# Reviewing a nanobody against an AlpA family phage regulatory protein

The nanobody covers a mixed surface on an AlpA family phage regulatory protein from Marivivens: helices bearing aromatic and basic side chains, together with the neighbouring strands and charged loops. All structures and outcomes here come from computational prediction, and real binding may differ.

Target sequence: MRPTRIIRLKEALYRTGYTRAGWYRAMHRDPLFPQPVKLSERCIGFREADIDALIERLTTQAAEGVRDA

Starting nanobody: QVQLVESGGGLVQAGGSLRLSCAASGRTFEDYTMGWFRQAPGKEREIVGAIALFLGSTYYADSVRGRVTISRDYAQNTVYLQMNSLKPEDTAVYYCAAAEVNDDGDIPESDEYKYWGQGTQVTVSS

Computed backbone of the complex, before any changes:
């Protein structure tokens, strides 16, 4: 089992391809979207596992969209 | 440019509650952190708390922790400061301010806020 890492918002956006505006809208409408973890009173991050799960969902959704007729 | 207008100040008895509003011009949720500051006579302006509009995360100063809540209204581009259990020491002019969000969405230090409202007076009588 690999230890869970915390990644910062900039890296999360880079890995997922979201813009800040897109991330904001997705957080608002998707209850399964990654939730921030407080690192300190002023700083947040994200669990790497939650980001990985989001990427997996996005790639699965793209594959399923191709099969639709 | 963002313009900020505070409202909701007034006179309230100690132990009471008051809700301040900060209306921002334009659509700025992904671009700004909004802060509430206050300045009592003869004192330096101090942060009360802030909200990263993009992420919804909040920060509160120790002097007010547990007595205030910051919230946002997406439709009206408005940020609120709910203050409860008010004390005479909370008497001040309250300002809202905006700072641009950094790449990681951190709530900035007090000296990074660029845009300021004109303030609203809150007076807490004993």
């Amino acid at each position: 089992m690999r230890p869970t890492r915390i990644i910062r918002l900039k890296e999360a956006l880079y890995r997922t391809g979201y813009t800040r505006a897109g991330w904001y809208r997705a957080m608002h409408r998707d209850p399964l979207f990654p939730q921030p973890v407080k690192l300190s009173e002023r700083c947040i991050g994200f669990r790497e596992a939650d980001i990985d799960a989001l990427i997996e969902r996005l790639t699965t959704q793209a594959a399923e969209g191709v099969r639709d007729a | 440019q963002v313009q900020l207008v505070e409202s909701g100040g007034g006179l309230v008895q100690a132990g009471g509650s008051l809700r301040l509003s900060c209306a921002a011009s334009g659509r700025t949720f992904e671009d700004y952190t909004m802060g509430w500051f206050r300045q009592a006579p003869g004192k330096e302006r101090e942060i009360v708390g802030a909200i990263a509009l993009f992420l919804g995360s909040t920060y509160y100063a120790d002097s007010v922790r547990g007595r205030v809540t910051i919230s946002r209204d997406y439709a009206q581009n408005t940020v609120y400061l709910q203050m409860n259990s008010l004390k005479p020491e909370d008497t001040a002019v309250y300002y809202c301010a905006a700072a641009e969000v950094n790449d990681d969405g951190d709530i900035p230090e007090s000296d990074e806020y660029k845009y300021w409202g004109q303030g609203t007076q809150v007076t807490v009588s004993s």

Residues are numbered sequentially along each chain, without an antibody numbering scheme. Each mutant is built from and compared with the current lead, initially the starting nanobody.

## 1. Position 104

The binder takes D to Y at position 104, in CDR3. The aspartate forms a salt bridge with the target's R8 and hydrogen bonds to the backbone of its L9 and K10. The mutant's predicted affinity is maintained, and the lead is unchanged.

The tyrosine rests against R8 without those polar bonds. New hydrogen bonds from binder D103 and D106 to the backbone of target K10 and I44, respectively, may compensate.

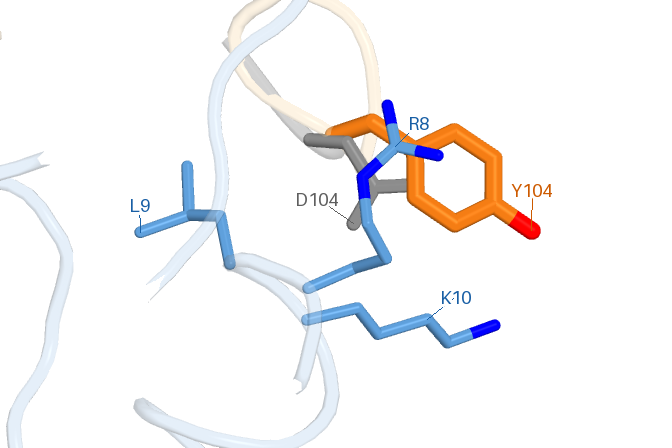
D to Y at position 104 beside target R8, L9 and K10, with the old side chain gray, the new one orange and the target blue. Dashes in these pictures mark polar contacts in a single prediction; the discussion ignores those that don't recur across predictions.

## 2. Positions 30 and 104

E to R at position 30, in CDR1, accompanies D to Y at position 104. The glutamate touches target A21, while the aspartate pairs with target R8. The mutant is modelled as a compromised binder and is dropped.

It has no reliable docked arrangement to inspect. Since the tyrosine alone is neutral, suspicion falls on the arginine or the combination.

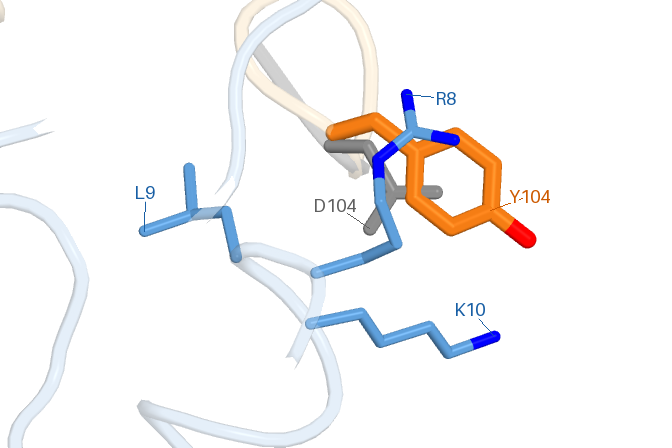
D to Y at position 104 near target R8, L9 and K10.

## 3. Positions 58 and 108

The replacements are T to Q at position 58, in CDR2, and P to W at position 108, in CDR3. The old residues hydrogen bond through their backbones to target K38 and R42, respectively. The complex is predicted to form far less readily, so neither is kept.

The binder's placement becomes uncertain. Exchanging a rigid proline for a bulky tryptophan could reshape CDR3, though the glutamine may also contribute.

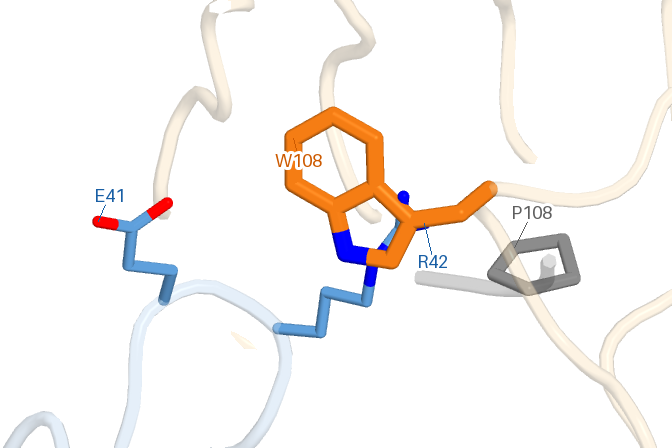
P to W at position 108, overlaid on the earlier design's pose, near target E41 and R42.

## 4. Position 107

This mutant has I to Y at position 107. The isoleucine lies against target R42, and their backbones hydrogen bond. We'd expect binding to be much weaker than the current lead's, and the lead stays.

No dependable pose emerges. The larger ring may disturb the loop shape that the backbone pairing requires.

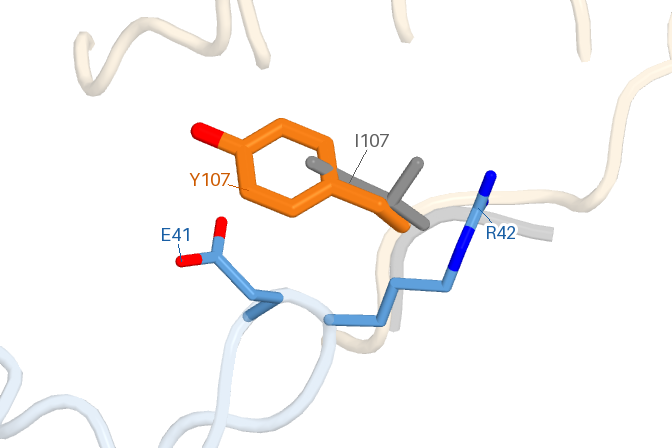
I to Y at position 107 beside target E41 and R42.

## 5. Positions 55 and 107

L to G at position 55 joins I to S at position 107. The leucine contacts target I44, and the isoleucine contacts target R42. Predicted affinity decreases, and both replacements are discarded.

The model cannot settle on a complex. Both changes remove hydrophobic bulk, a plausible cost that cannot be divided between them.

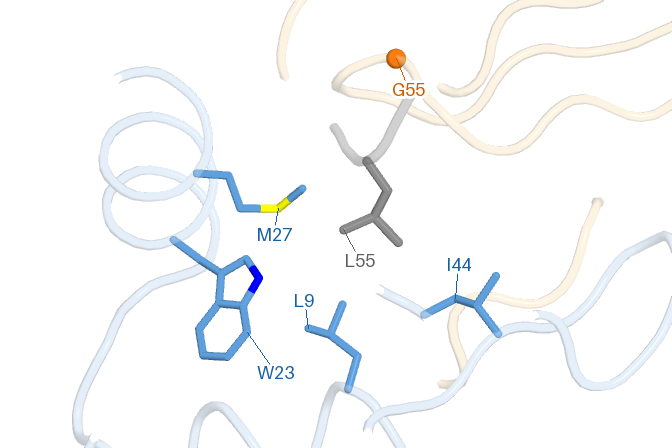
L to G at position 55, overlaid on the earlier design's pose, with target L9, W23, M27 and I44.

## 6. Positions 59 and 103

Here the binder takes Y to K at position 59 and D to F at position 103. The tyrosine lies against target E41 and R42, hydrogen bonding to the latter, and the aspartate forms a salt bridge with target K10. The mutant behaves as a severely compromised binder in the model and is set aside.

Its docking is unresolved. Adding a positive charge and removing a negative one may both suit this largely basic surface poorly.

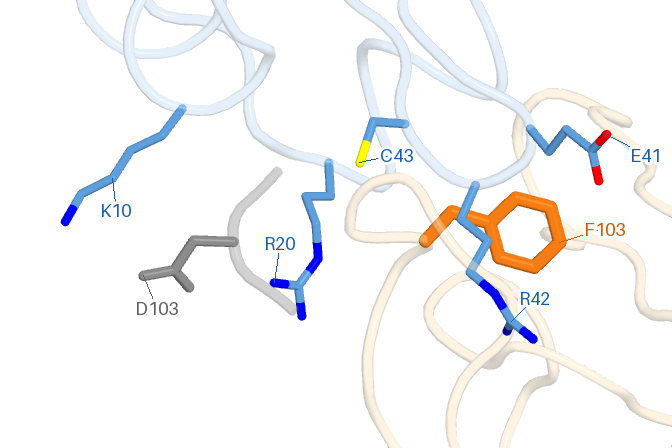
D to F at position 103, overlaid on the earlier design's pose, with target K10, R20 and R42 among the residues shown.

## 7. Positions 101 and 106

CDR3 receives V to Y at position 101 and D to Y at position 106. The valine touches target R20, and the aspartate pairs with target R8 and touches C43. The complex is computed to form less readily, leaving the lead in place.

Without a trustworthy pose, the lost salt bridge and crowding by the rings are both possible causes.

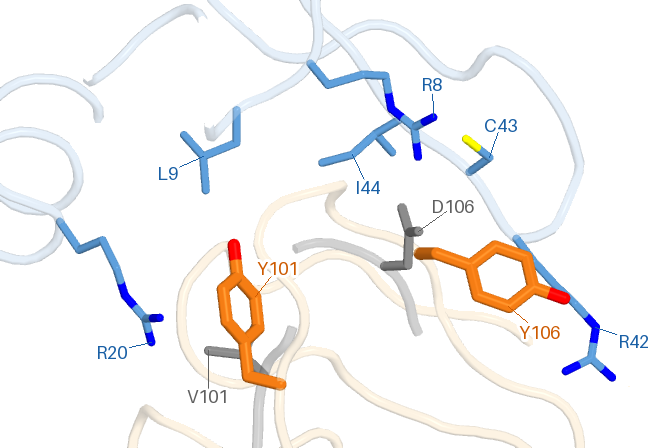
V to Y at position 101 and D to Y at position 106, near target R8, R20, R42 and C43.

## 8. Position 53

The replacement is L to K at position 53, where the CDR2 leucine only grazes target Y24. We'd expect far weaker binding than the current lead's, so the leucine stays.

The mutant has no convincing placement, and so slight a contact does not explain the loss. The leucine may support CDR2 itself.

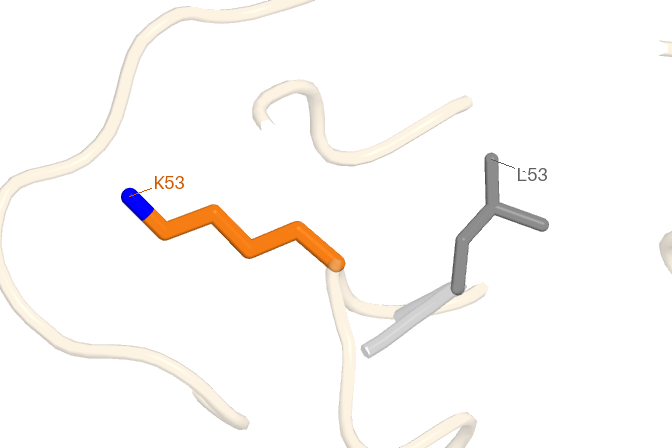
L to K at position 53, with no target residue close enough to draw.

## 9. Positions 30 and 101

E to R at position 30 is paired with V to M at position 101. The old residues touch target A21 and R20, respectively. Predicted affinity increases, and this mutant becomes the current lead.

The arginine lies against target Y24, and the flexible methionine keeps the R20 contact. Binder L55 also reaches target M27 and F46, although binder Y59 loses its hydrogen bond to R42. Better hydrophobic seating may explain the gain, but neither replacement can take sole credit.

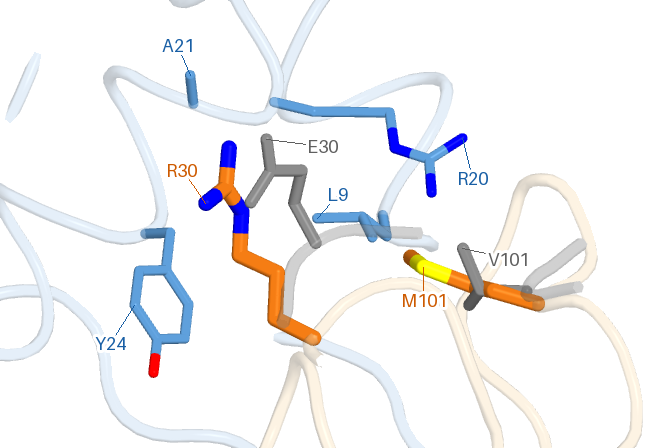
E to R at position 30 and V to M at position 101, with target L9, R20, A21 and Y24.

## 10. Position 59

This mutant carries Y to R at position 59, where the tyrosine rests against target E41 and R42. It is predicted to be a poorer binder and is not kept.

The arginine gains a salt bridge with E41 but sits close to the positive R42, and binder L55 loses target F46. Repulsion and lost packing probably outweigh the new charge pair.

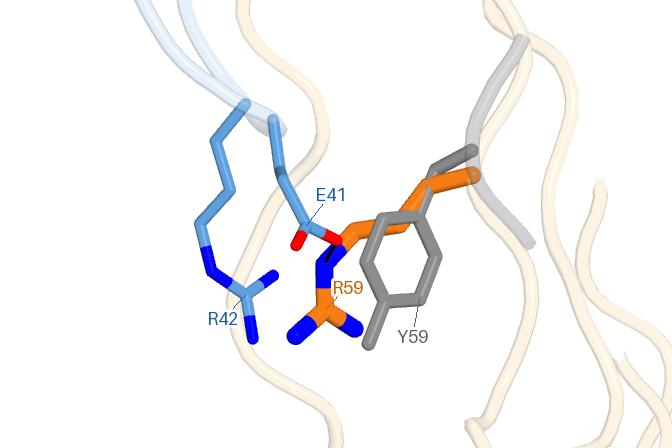
Y to R at position 59 beside target E41 and R42.

## 11. Positions 54 and 103

F to D at position 54 comes with D to L at position 103. The phenylalanine nestles among target L9, R20, W23 and Y24, and the aspartate pairs with target K10. The modelled complex forms far less readily, and the lead stands.

No credible pose remains. Placing a charge in a largely hydrophobic site is likely costly, as is giving up the salt bridge.

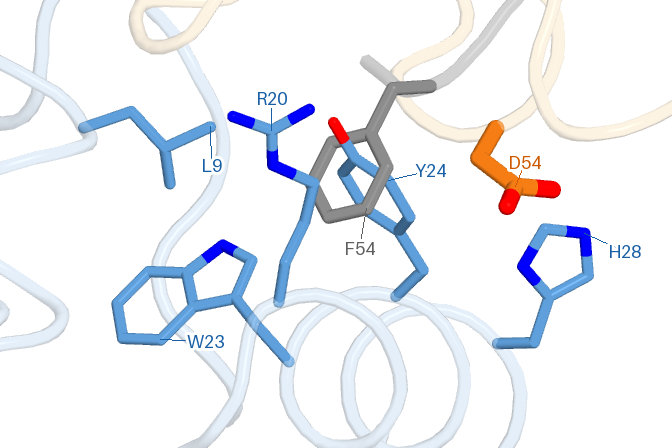
F to D at position 54 among target L9, R20, W23, Y24 and H28.

## 12. Position 104

D to Y at position 104 is now made alongside binder R30 and M101. The aspartate still bonds to target R8 and the backbone of L9 and K10. We'd expect stronger binding than the current lead's, and the mutant takes over.

The ring contacts both R8 and K10, plausibly along their long side chains, and binder D106 hydrogen bonds to the backbone of target I44. This replacement is neutral in mutant 1 and part of a loss in mutant 2, so its value evidently depends on the rest of the binder.

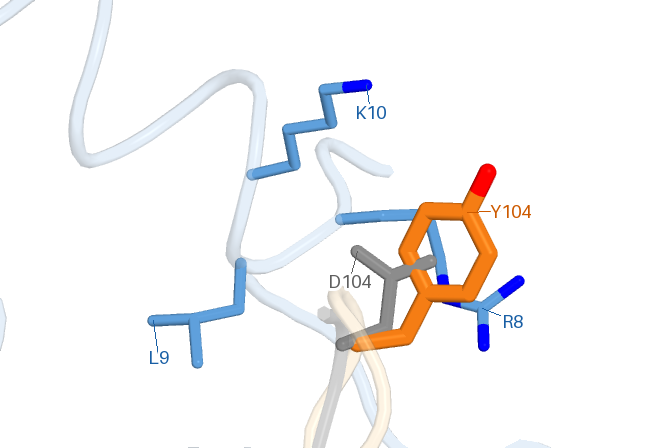
D to Y at position 104 with target R8, L9 and K10.

## 13. Positions 55 and 57

CDR2 takes L to F at position 55 and S to T at position 57. The leucine touches target M27, I44 and F46, while the serine just brushes I44. Computed affinity increases, and both replacements carry forward.

The phenylalanine keeps those partners and adds target L9 and P36, as binder F54 trades L9 for M27. The threonine's contact stays marginal. Fuller occupation of the hydrophobic patch is the likelier reason, though the replacements are not tested separately.

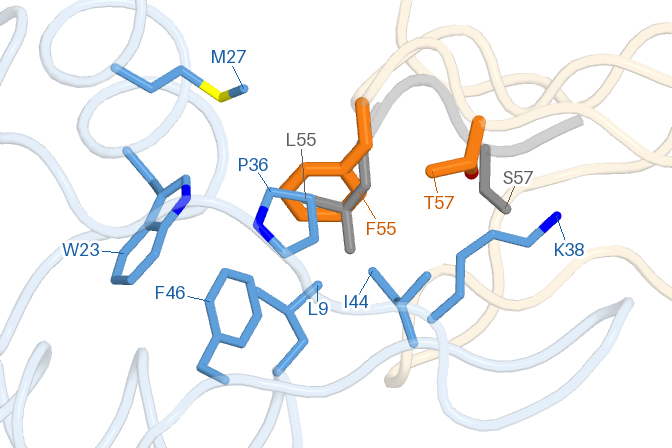
L to F at position 55 and S to T at position 57, with target L9, M27, P36, I44 and F46 among those shown.

## 14. Positions 33 and 52

The replacements are T to V at position 33 and A to N at position 52, where neither old residue consistently touches the target. The mutant is modelled as an improved binder and becomes the current lead.

The new residues make no steady contact either. Binder Y59 regains its hydrogen bond to target R42 and the M101 backbone bonds to target R20, while binder D106 loses target C43 and I44. The benefit is presumably indirect, through loop positioning.

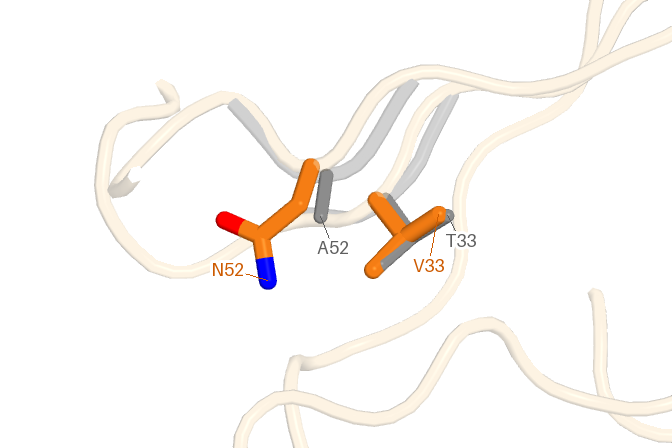
T to V at position 33 and A to N at position 52, with no target residue near enough to show.

## 15. Positions 53 and 106

L to F at position 53 accompanies D to Y at position 106. The leucine skims target Y24, and the aspartate forms a salt bridge with target R8. The complex is predicted to form much less readily, so both are dropped.

The binding geometry is uncertain. Each position also features in an earlier loss, and either could be responsible.

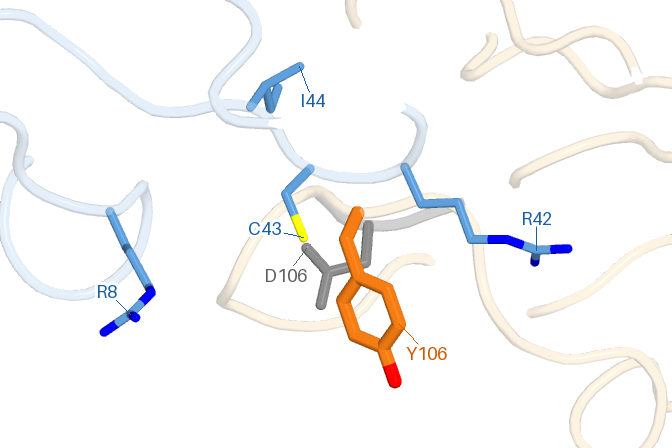
D to Y at position 106 near target R8, R42, C43 and I44.

## 16. Positions 31 and 59

The binder takes D to W at position 31 and Y to W at position 59. The aspartate lightly touches target R20, while the tyrosine contacts target E41 and hydrogen bonds to R42. We'd expect weaker binding than the current lead's, and neither is kept.

W31 lies against target R20 and A21, and W59 hydrogen bonds to E41 instead of R42. These contacts do not clearly explain the decline.

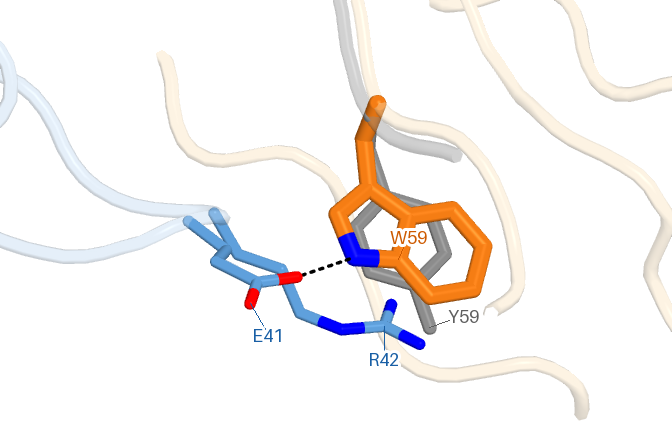
Y to W at position 59 beside target E41 and R42.

## What the target wants

The best design is mutant 14, predicted to bind far better than the start, with a confidently modelled interface. It carries R30, V33, N52, F55, T57, M101 and Y104.

Final nanobody: QVQLVESGGGLVQAGGSLRLSCAASGRTFRDYVMGWFRQAPGKEREIVGAINLFFGTTYYADSVRGRVTISRDYAQNTVYLQMNSLKPEDTAVYYCAAAEMNDYGDIPESDEYKYWGQGTQVTVSS

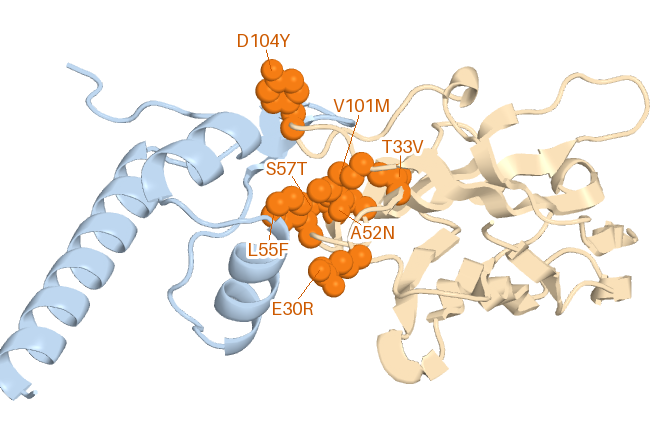
The final complex, with the target pale blue, the binder pale orange and side chains that differ from the start as orange spheres.

The predictions favor an aromatic centre in CDR2: binder F54 against target R20, W23, Y24 and M27, and binder F55 against target L9, M27, P36, I44 and F46. Nearby, long side chains at binder positions 30 and 101 suit target Y24 and R20.

For the target's basic residues, they favor acidic partners in CDR3: D103 for K10 and R20, D106 for R8, and E109 for R42. In this setting, binder position 104 does better with tyrosine. Binder Y59 suits target E41 and R42, while backbone hydrogen bonds join binder T58 to target K38, and binder I107 and P108 to R42.

The predictions argue most directly against lysine at binder position 53, arginine at 59 and tyrosine at 107. Evidence from paired replacements also cautions against shrinking 55, putting a charge at 54, removing the acids at 103 and 106, or adding bulk at 108.